# Changes to a minibinder against ribosomal protein uL18

The target is large ribosomal subunit protein uL18.

Target sequence: MKVDRKTATHRRHQRIRRKIAGTPEQPRLAVYRSNRHIYAQVIDDVHQRTLVAASTLEAPLRSGEEGTATCEAATAVGRLVAERAKEKGITAVVFDRGGKLYHGRVKAVADAAREAGLDF

Starting binder sequence: ESEMQRIVKRVKSPSDILKAYEELRKVVPERNFKLLDIIYDYAIKGKLSLSQFVEELKDLVDYIESQ

Computed backbone of the complex, before any changes:
């Protein structure tokens, strides 16, 4: 389950925040993993809408079905979502790992998004 | 059992895909529309089987309800 409270303990400006939130100027890059696929969203939490999204459903899978649950698939999703964000003029985001550890597929999404030009 | 869960359970055949999408679009938070749209788009393109479509919807509903 999601453990949002563990990700929002202390901040430089405020000591208590419950969870990571995106703004129109710095939207939230969120990773969602279904059982078979990886999705990334860039979310404006002020207006409660997703600005762009990408998924292993749409990215060509390099190794067939194995690619949908691998770091390679996560890399493709991270690259694609970042490209879409940049097309909409979005370059700065806050990364929300959704309570997951920063490794494996979540890290792959983040690394690829950063390499594709998102700043976080 | 949520309304979203009930909608997904009613998907029994390919003809239910559009109906489920339209019903879910009315109750899914706007911030999750693009996830739903991706799943639907690939289902109507024949890139997901009916069972894969239902599985992805169940996972999405669980995700939305866990936020």
């Amino acid at each position: 389950m999601k453990v949002d409270r563990k990700t929002a303990t202390h901040r430089r400006h405020q000591r208590i925040r419950r969870k990571i939130a995106g703004t129109p100027e710095q939207p939230r890059l969120a990773v969602y993993r279904s059982n078979r696929h990886i999705y990334a969203q860039v979310i404006d939490d002020v207006h409660q809408r997703t600005l762009v999204a990408a998924s292993t459903l749409e990215a060509p899978l390099r190794s067939g079905e194995e690619g949908t649950a691998t770091c390679e698939a996560a890399t493709a999703v991270g690259r694609l979502v970042a490209e879409r964000a940049k097309e909409k003029g979005i370059t700065a985001v806050v990364f929300d790992r959704g309570g997951k550890l920063y490794h494996g597929r979540v890290k792959a999404v983040a690394d690829a998004a950063r390499e594709a030009g998102l700043d976080f | 059992e949520s309304e979203m869960q009930r909608i997904v359970k009613r998907v029994k055949s390919p003809s239910d895909i559009l109906k489920a999408y339209e019903e879910l679009r009315k109750v899914v938070p706007e911030r999750n529309f693009k996830l739903l749209d991706i799943i639907y788009d690939y289902a109507i393109k024949g890139k997901l089987s009916l069972s894969q479509f239902v599985e992805e919807l169940k996972d999405l509903v669980d995700y939305i309800e866990s936020q």

All structures here are computed, and every binding outcome is a prediction drawn from a modelled interface, with nothing measured.

1. Mutant E56Q with S66H: the binder is predicted to be far looser than the parent sequence. In the parent, E56 on helix 4 hydrogen bonds to target S34 and Y39 and rests against H37, while S66 has no steady contact. The mutant finds no reliable pose. Losing the carboxylate is the likelier cause, though this pair cannot separate the changes.

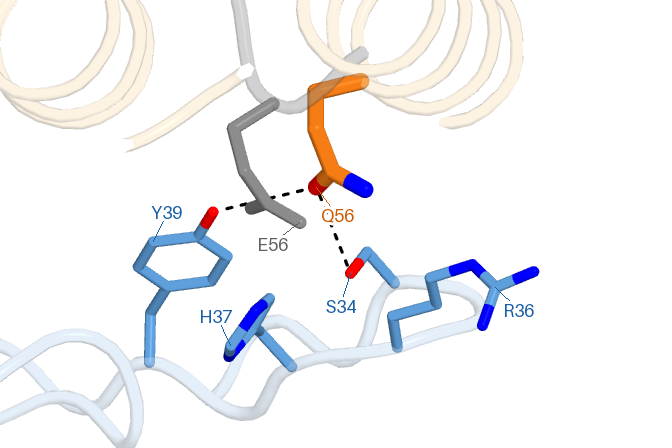
E56Q near target S34, R36, H37 and Y39, with the old side chain gray, the new one orange and target residues blue. Only one of the repeated predictions is pictured each time, with dashes for its possible hydrogen bonds; the text goes by what most predictions agree on, which may be fewer bonds.

2. Versus the parent sequence, L60E with Q67E is predicted to bind far worse. L60 on helix 4 makes a backbone hydrogen bond with target Y32, and terminal Q67 has no steady partner. No convincing complex forms. A backbone bond does not require leucine, so the contacts leave the loss unexplained.

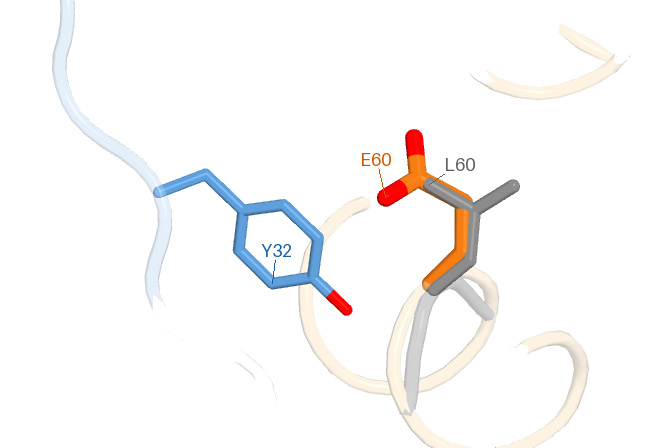
L60E beside target Y32, with the mutant laid onto the parent's pose.

3. Basically, Q52M with E56Y pushes predicted binding sharply downward. Q52 on helix 4 only grazes target R36, and the mutant has no dependable pose. Tyrosine is bulky and neutral, and may be unable to reproduce the bonds from E56 to target S34 and Y39.

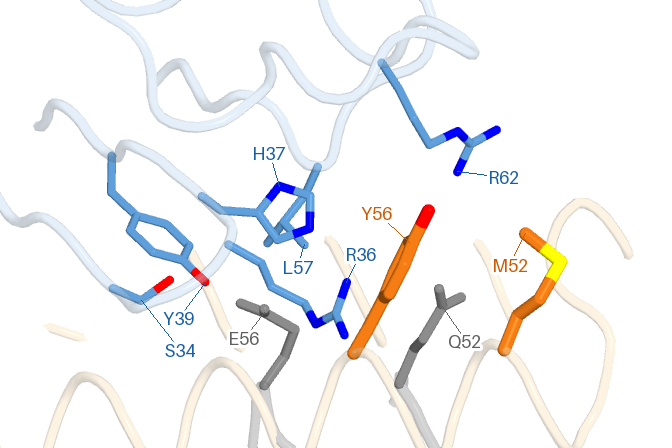
E56Y and Q52M near target S34, R36, H37 and Y39.

4. E30D with D59W, predicted binding outlook: strongly negative. E30 on helix 3 leans on target R49. D59 on helix 4 fits against target S34 and N35, hydrogen bonding to both the side chain and backbone of N35. The pose becomes uncertain, plausibly because an indole cannot replace a small acceptor at this loop, although E30D may contribute.

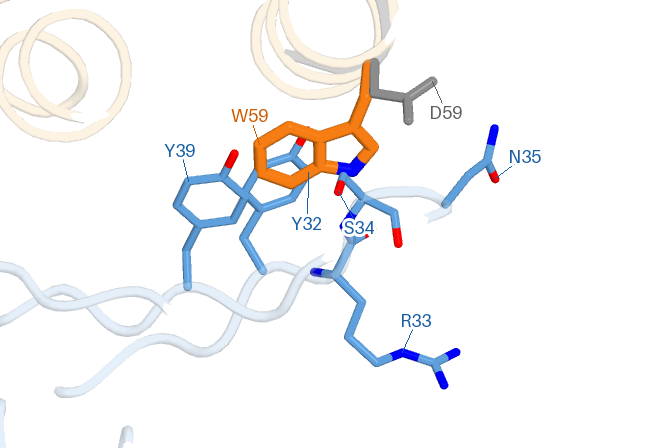
D59W near target Y32, S34 and N35, with the mutant laid onto the parent's pose.

5. Mutant E56Q alone: predicted binding is far looser than for the parent sequence. Again no reliable pose emerges, so S66H is not needed to explain mutant 1. Glutamine keeps the shape of glutamate but drops the charge and turns an acceptor into a donor. The hydroxyls of target S34 and Y39 appear to need the carboxylate.

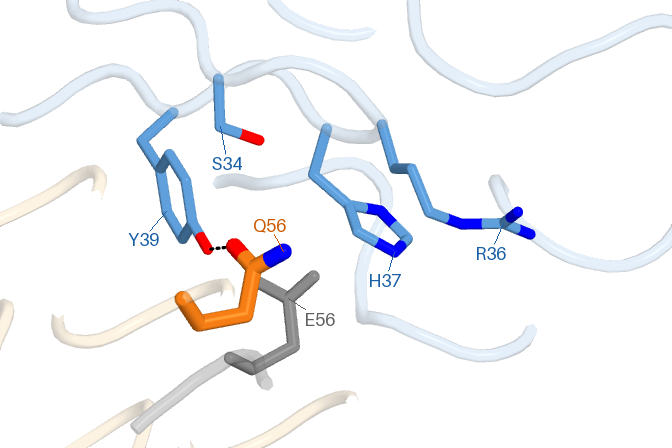
E56Q near target S34, R36, H37 and Y39.

6. Versus the parent sequence, I38M is predicted to bind better. I38 on helix 3 packs against target S55 and L57, whereas M38 only brushes A53 and L57. Binder R31 also gives up its packing on target Q48 and its backbone bonds with Q48 and T50. These thinner contacts do not explain the gain, though a flexible, unbranched side chain may let the helix settle more easily. I38M joins the parent sequence.

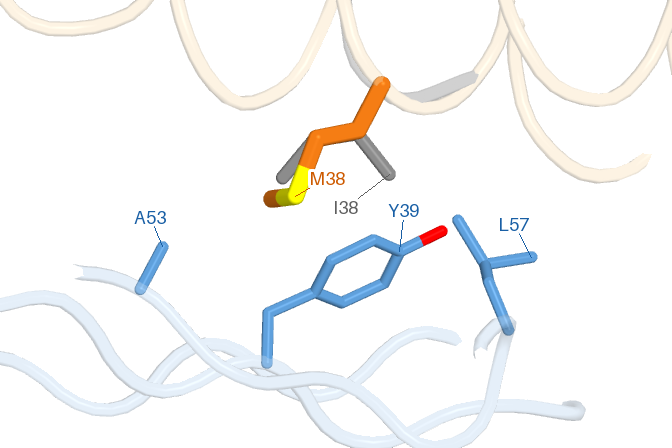
I38M near target Y39, A53 and L57, with the old binder laid onto the new pose.

7. Basically, L35M with Y63E drives predicted binding far downward. L35 on helix 3 sits against target Y32, Y39 and Q41, and Y63 on helix 4 also covers Y32. The mutant cannot be placed with confidence. Both changes disturb the packing around one target ring, and either could be responsible.

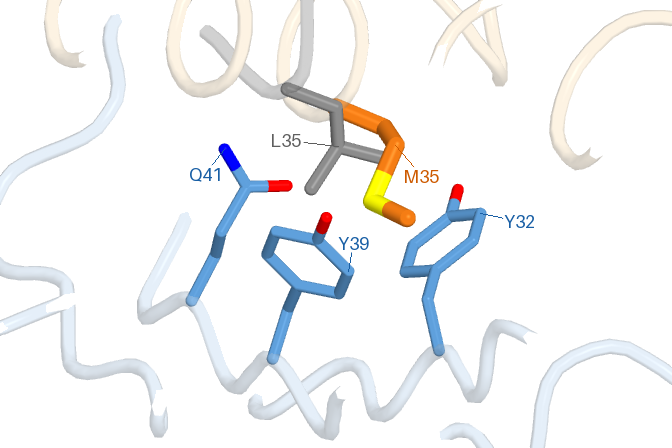
L35M near target Y32, Y39 and Q41.

8. S2D with E56R, predicted binding outlook: strongly negative. S2, near the binder's N terminus, has no steady target contact. E56R reverses the charge of the group bonded to target S34 and Y39, close to target R36, and no trustworthy pose remains. This fits a need for an acid at position 56.

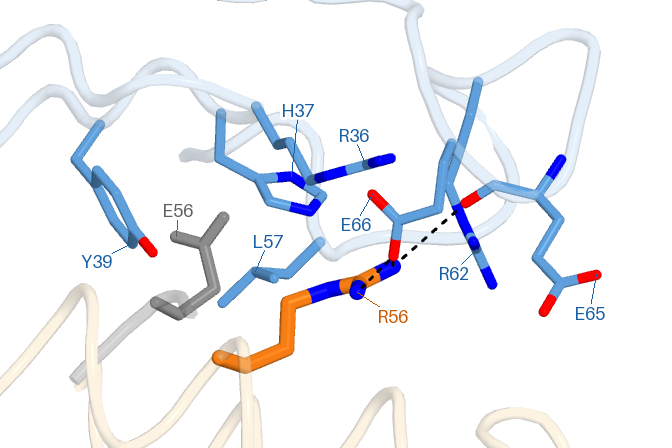
E56R near target R36, H37, Y39 and R62.

9. Mutant P29D: predicted binding is about on par with the parent sequence. P29, in the loop before helix 3, has no steady contact, and D29 just reaches target Q48. Binder E30 gains packing on target R49, while R31 gains packing on I43 and a backbone bond with Q48. These additions bring no clear benefit, and the change is not kept.

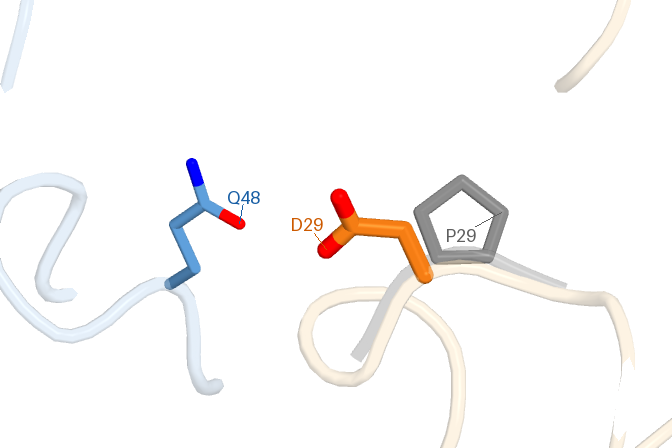
P29D beside target Q48, with the old binder laid onto the new pose.

10. Versus the parent sequence, R31Q with E56Q is predicted to bind far worse. R31 on helix 3 lies near target R28, so glutamine should remove a repulsion. Even so, the mutant has no credible pose. E56Q is already damaging alone, so this says little about position 31.

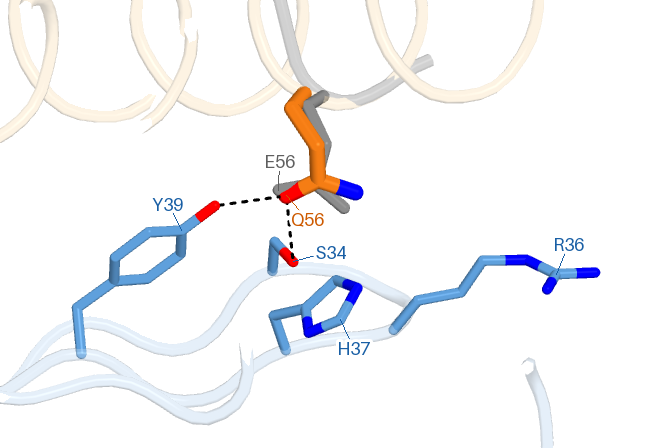
E56Q near target S34, R36, H37 and Y39.

11. Basically, Y42W with K47E pushes predicted binding downward. W42 on helix 3 keeps the tyrosine's packing on target L57 and E58 and adds a hydrogen bond to the L57 backbone. Loop residue 47 keeps its backbone bond with target R62. The contacts do not account for the decline, and neither change is tested alone.

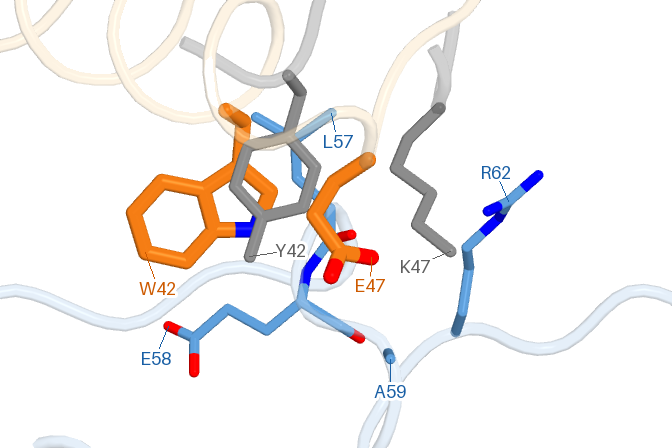
Y42W and K47E near target L57, E58 and R62.

12. E30K with K34L, predicted binding outlook: positive. Residue 30 packs on target Q48 before and after. K34 on helix 3 lies against target T50 and A53, but the pose shifts, and L34 packs on I43, Q48 and R49 and makes a backbone bond with Q41. Binder R31 gains a salt bridge with target D96 and a bond to the I20 backbone, and M38 reaches Q41. In exchange, binder L35 leaves target Q41 and E56 leaves H37. Leucine plausibly suits the nonpolar surface around target I43, but the credit is shared. Both changes enter the parent sequence.

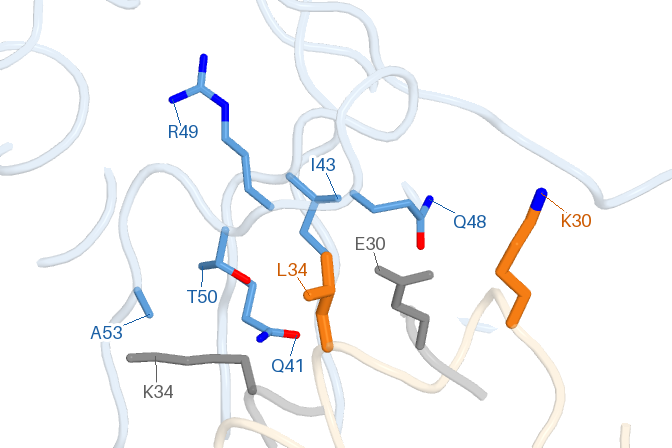
K34L and E30K near target Q41, I43, Q48 and R49.

13. Mutant E55Y: the binder is predicted to be about as tight as the parent sequence. E55 on helix 4 has no steady contact, while Y55 packs on target R36. Meanwhile binder R31 loses its bonds to target I20 and D96 and moves away from R28. Gains and losses may cancel, and E55 stays.

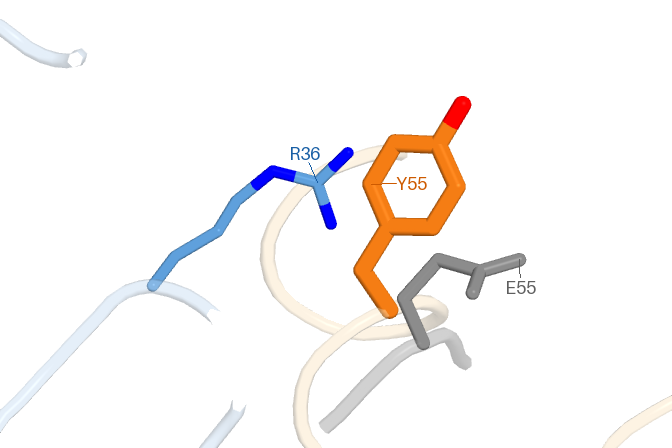
E55Y beside target R36.

14. Versus the parent sequence, L35Y with Q67L is predicted to bind far worse. Y35 keeps the packing on target Y32 and Y39 and adds packing and a hydrogen bond with Q41. Residue 67 loses its light touch on target G98. Binder L34 trades target I43 and its backbone bond with Q41 for packing on Q41 and T50, and K30 leaves Q48. The larger ring may displace helix 3.

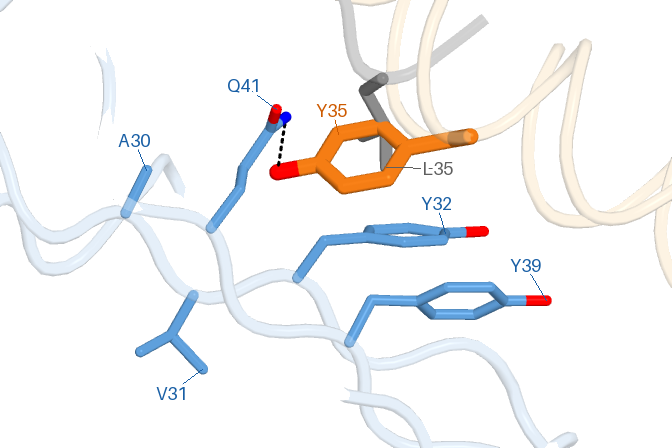
L35Y near target Y32, Y39 and Q41.

15. Basically, L35N with Q67D sends predicted binding steeply downward. N35 stays on target Y32 and hydrogen bonds to Q41, but no longer covers Y39. D67 has no steady contact, and binder R31 loses its bonds to target I20 and D96. With mutants 7 and 14, this suggests that leucine's shape and nonpolar surface suit position 35, although every substitution there comes with a second change.

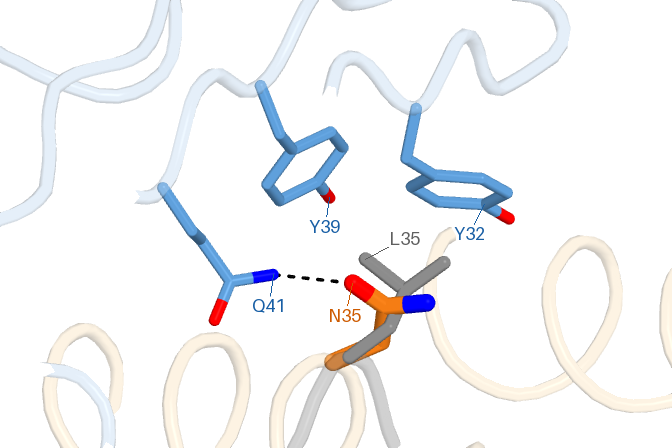
L35N near target Y32, Y39 and Q41.

16. K30I with Q67R, predicted binding outlook: positive. I30 makes only slight contact with target Q48, where K30 packs, and residue 67 moves from grazing target G98 to grazing G99. Binder Y42 switches its hydrogen bond from target E58 to S55. The contacts offer no clear reason, though removing a lysine near target R49 could help. The parent sequence takes both changes.

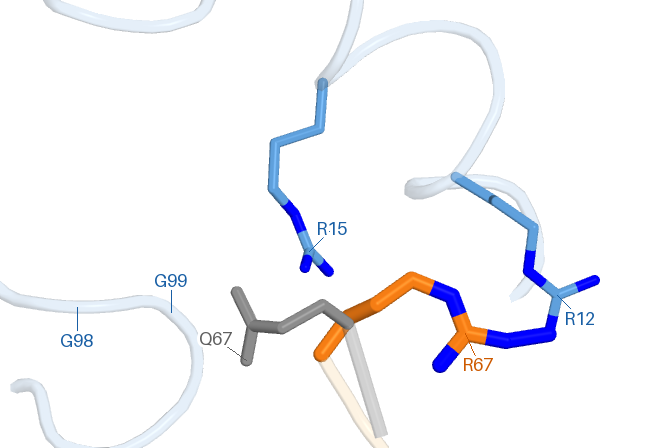
Q67R near target R12, R15, G98 and G99.

17. Mutant R67Q: predicted binding is roughly level with the parent sequence. The terminal residue exchanges a light contact with target G99 for light contacts with R18 and G98. Because undoing Q67R costs little, K30I probably supplies most of the previous gain. R67 is retained.

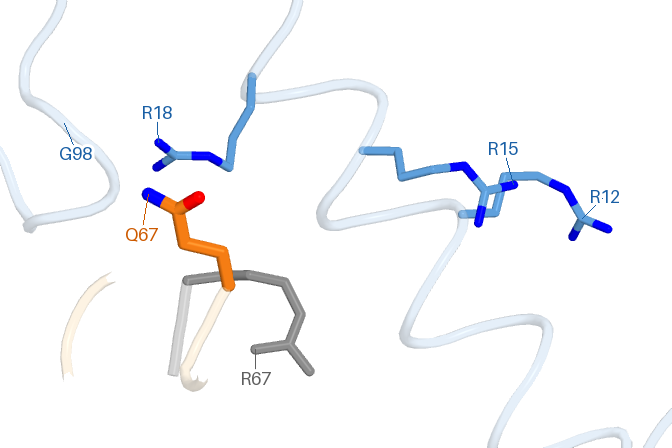
R67Q near target R12, R15, R18 and G98.

18. Versus the parent sequence, L34Y with K47D is predicted to bind worse. Y34 keeps the leucine's contacts with target Q41, I43, Q48 and R49, and D47 replaces a backbone bond with a salt bridge to target R62. Binder Y42 gains a bond to target E58 but comes off Y39. That lost packing may matter, but the cause cannot be assigned to either change.

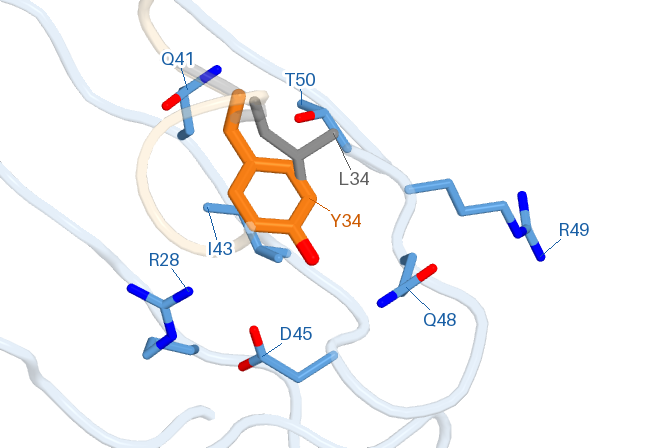
L34Y near target Q41, I43, Q48 and R49.

The best design is mutant 16, which differs from the start by E30I, K34L, I38M and Q67R. It has a confidently modelled interface and is predicted to bind far better than the starting binder.

Final sequence: ESEMQRIVKRVKSPSDILKAYEELRKVVPIRNFLLLDMIYDYAIKGKLSLSQFVEELKDLVDYIESR

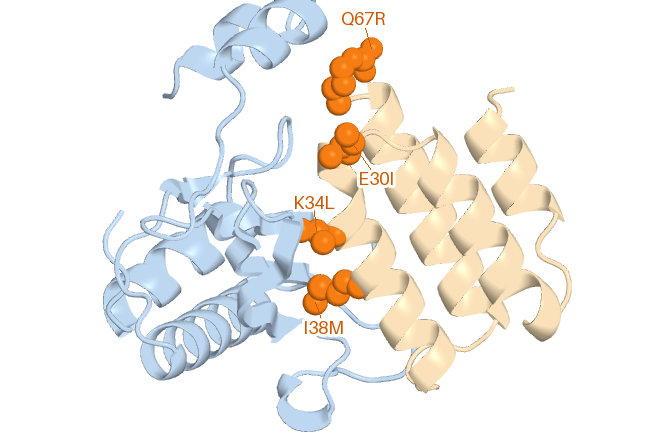
The final complex, with the target pale blue, the binder pale orange and side chains that differ from the start as orange spheres.

Against this target, the predictions favor nonpolar packing from helix 3 onto the strands. Binder L34 lies against target I43, L35 against Y32 and Y39, M38 against Y39, Q41 and A53, and Y42 against Y39, S55 and L57. At the edge, they lean toward isoleucine at binder position 30, and R31 pairs with target D96.

On helix 4 they favor acids facing the target loop. The clearest requirement is binder E56, bonded to target S34 and Y39, where even glutamine loses the pose. Evidence from paired changes also supports keeping D59 at target N35, and L60 and Y63 at target Y32.

The predictions argue against neutral or positive residues at binder position 56 and, less firmly, against replacing L35, enlarging the side chains at 34 or 42, or placing an acid at 47. Positions 29, 55 and 67 tolerate the single changes tried. An extra hydrogen bond or salt bridge does not by itself signal better predicted binding.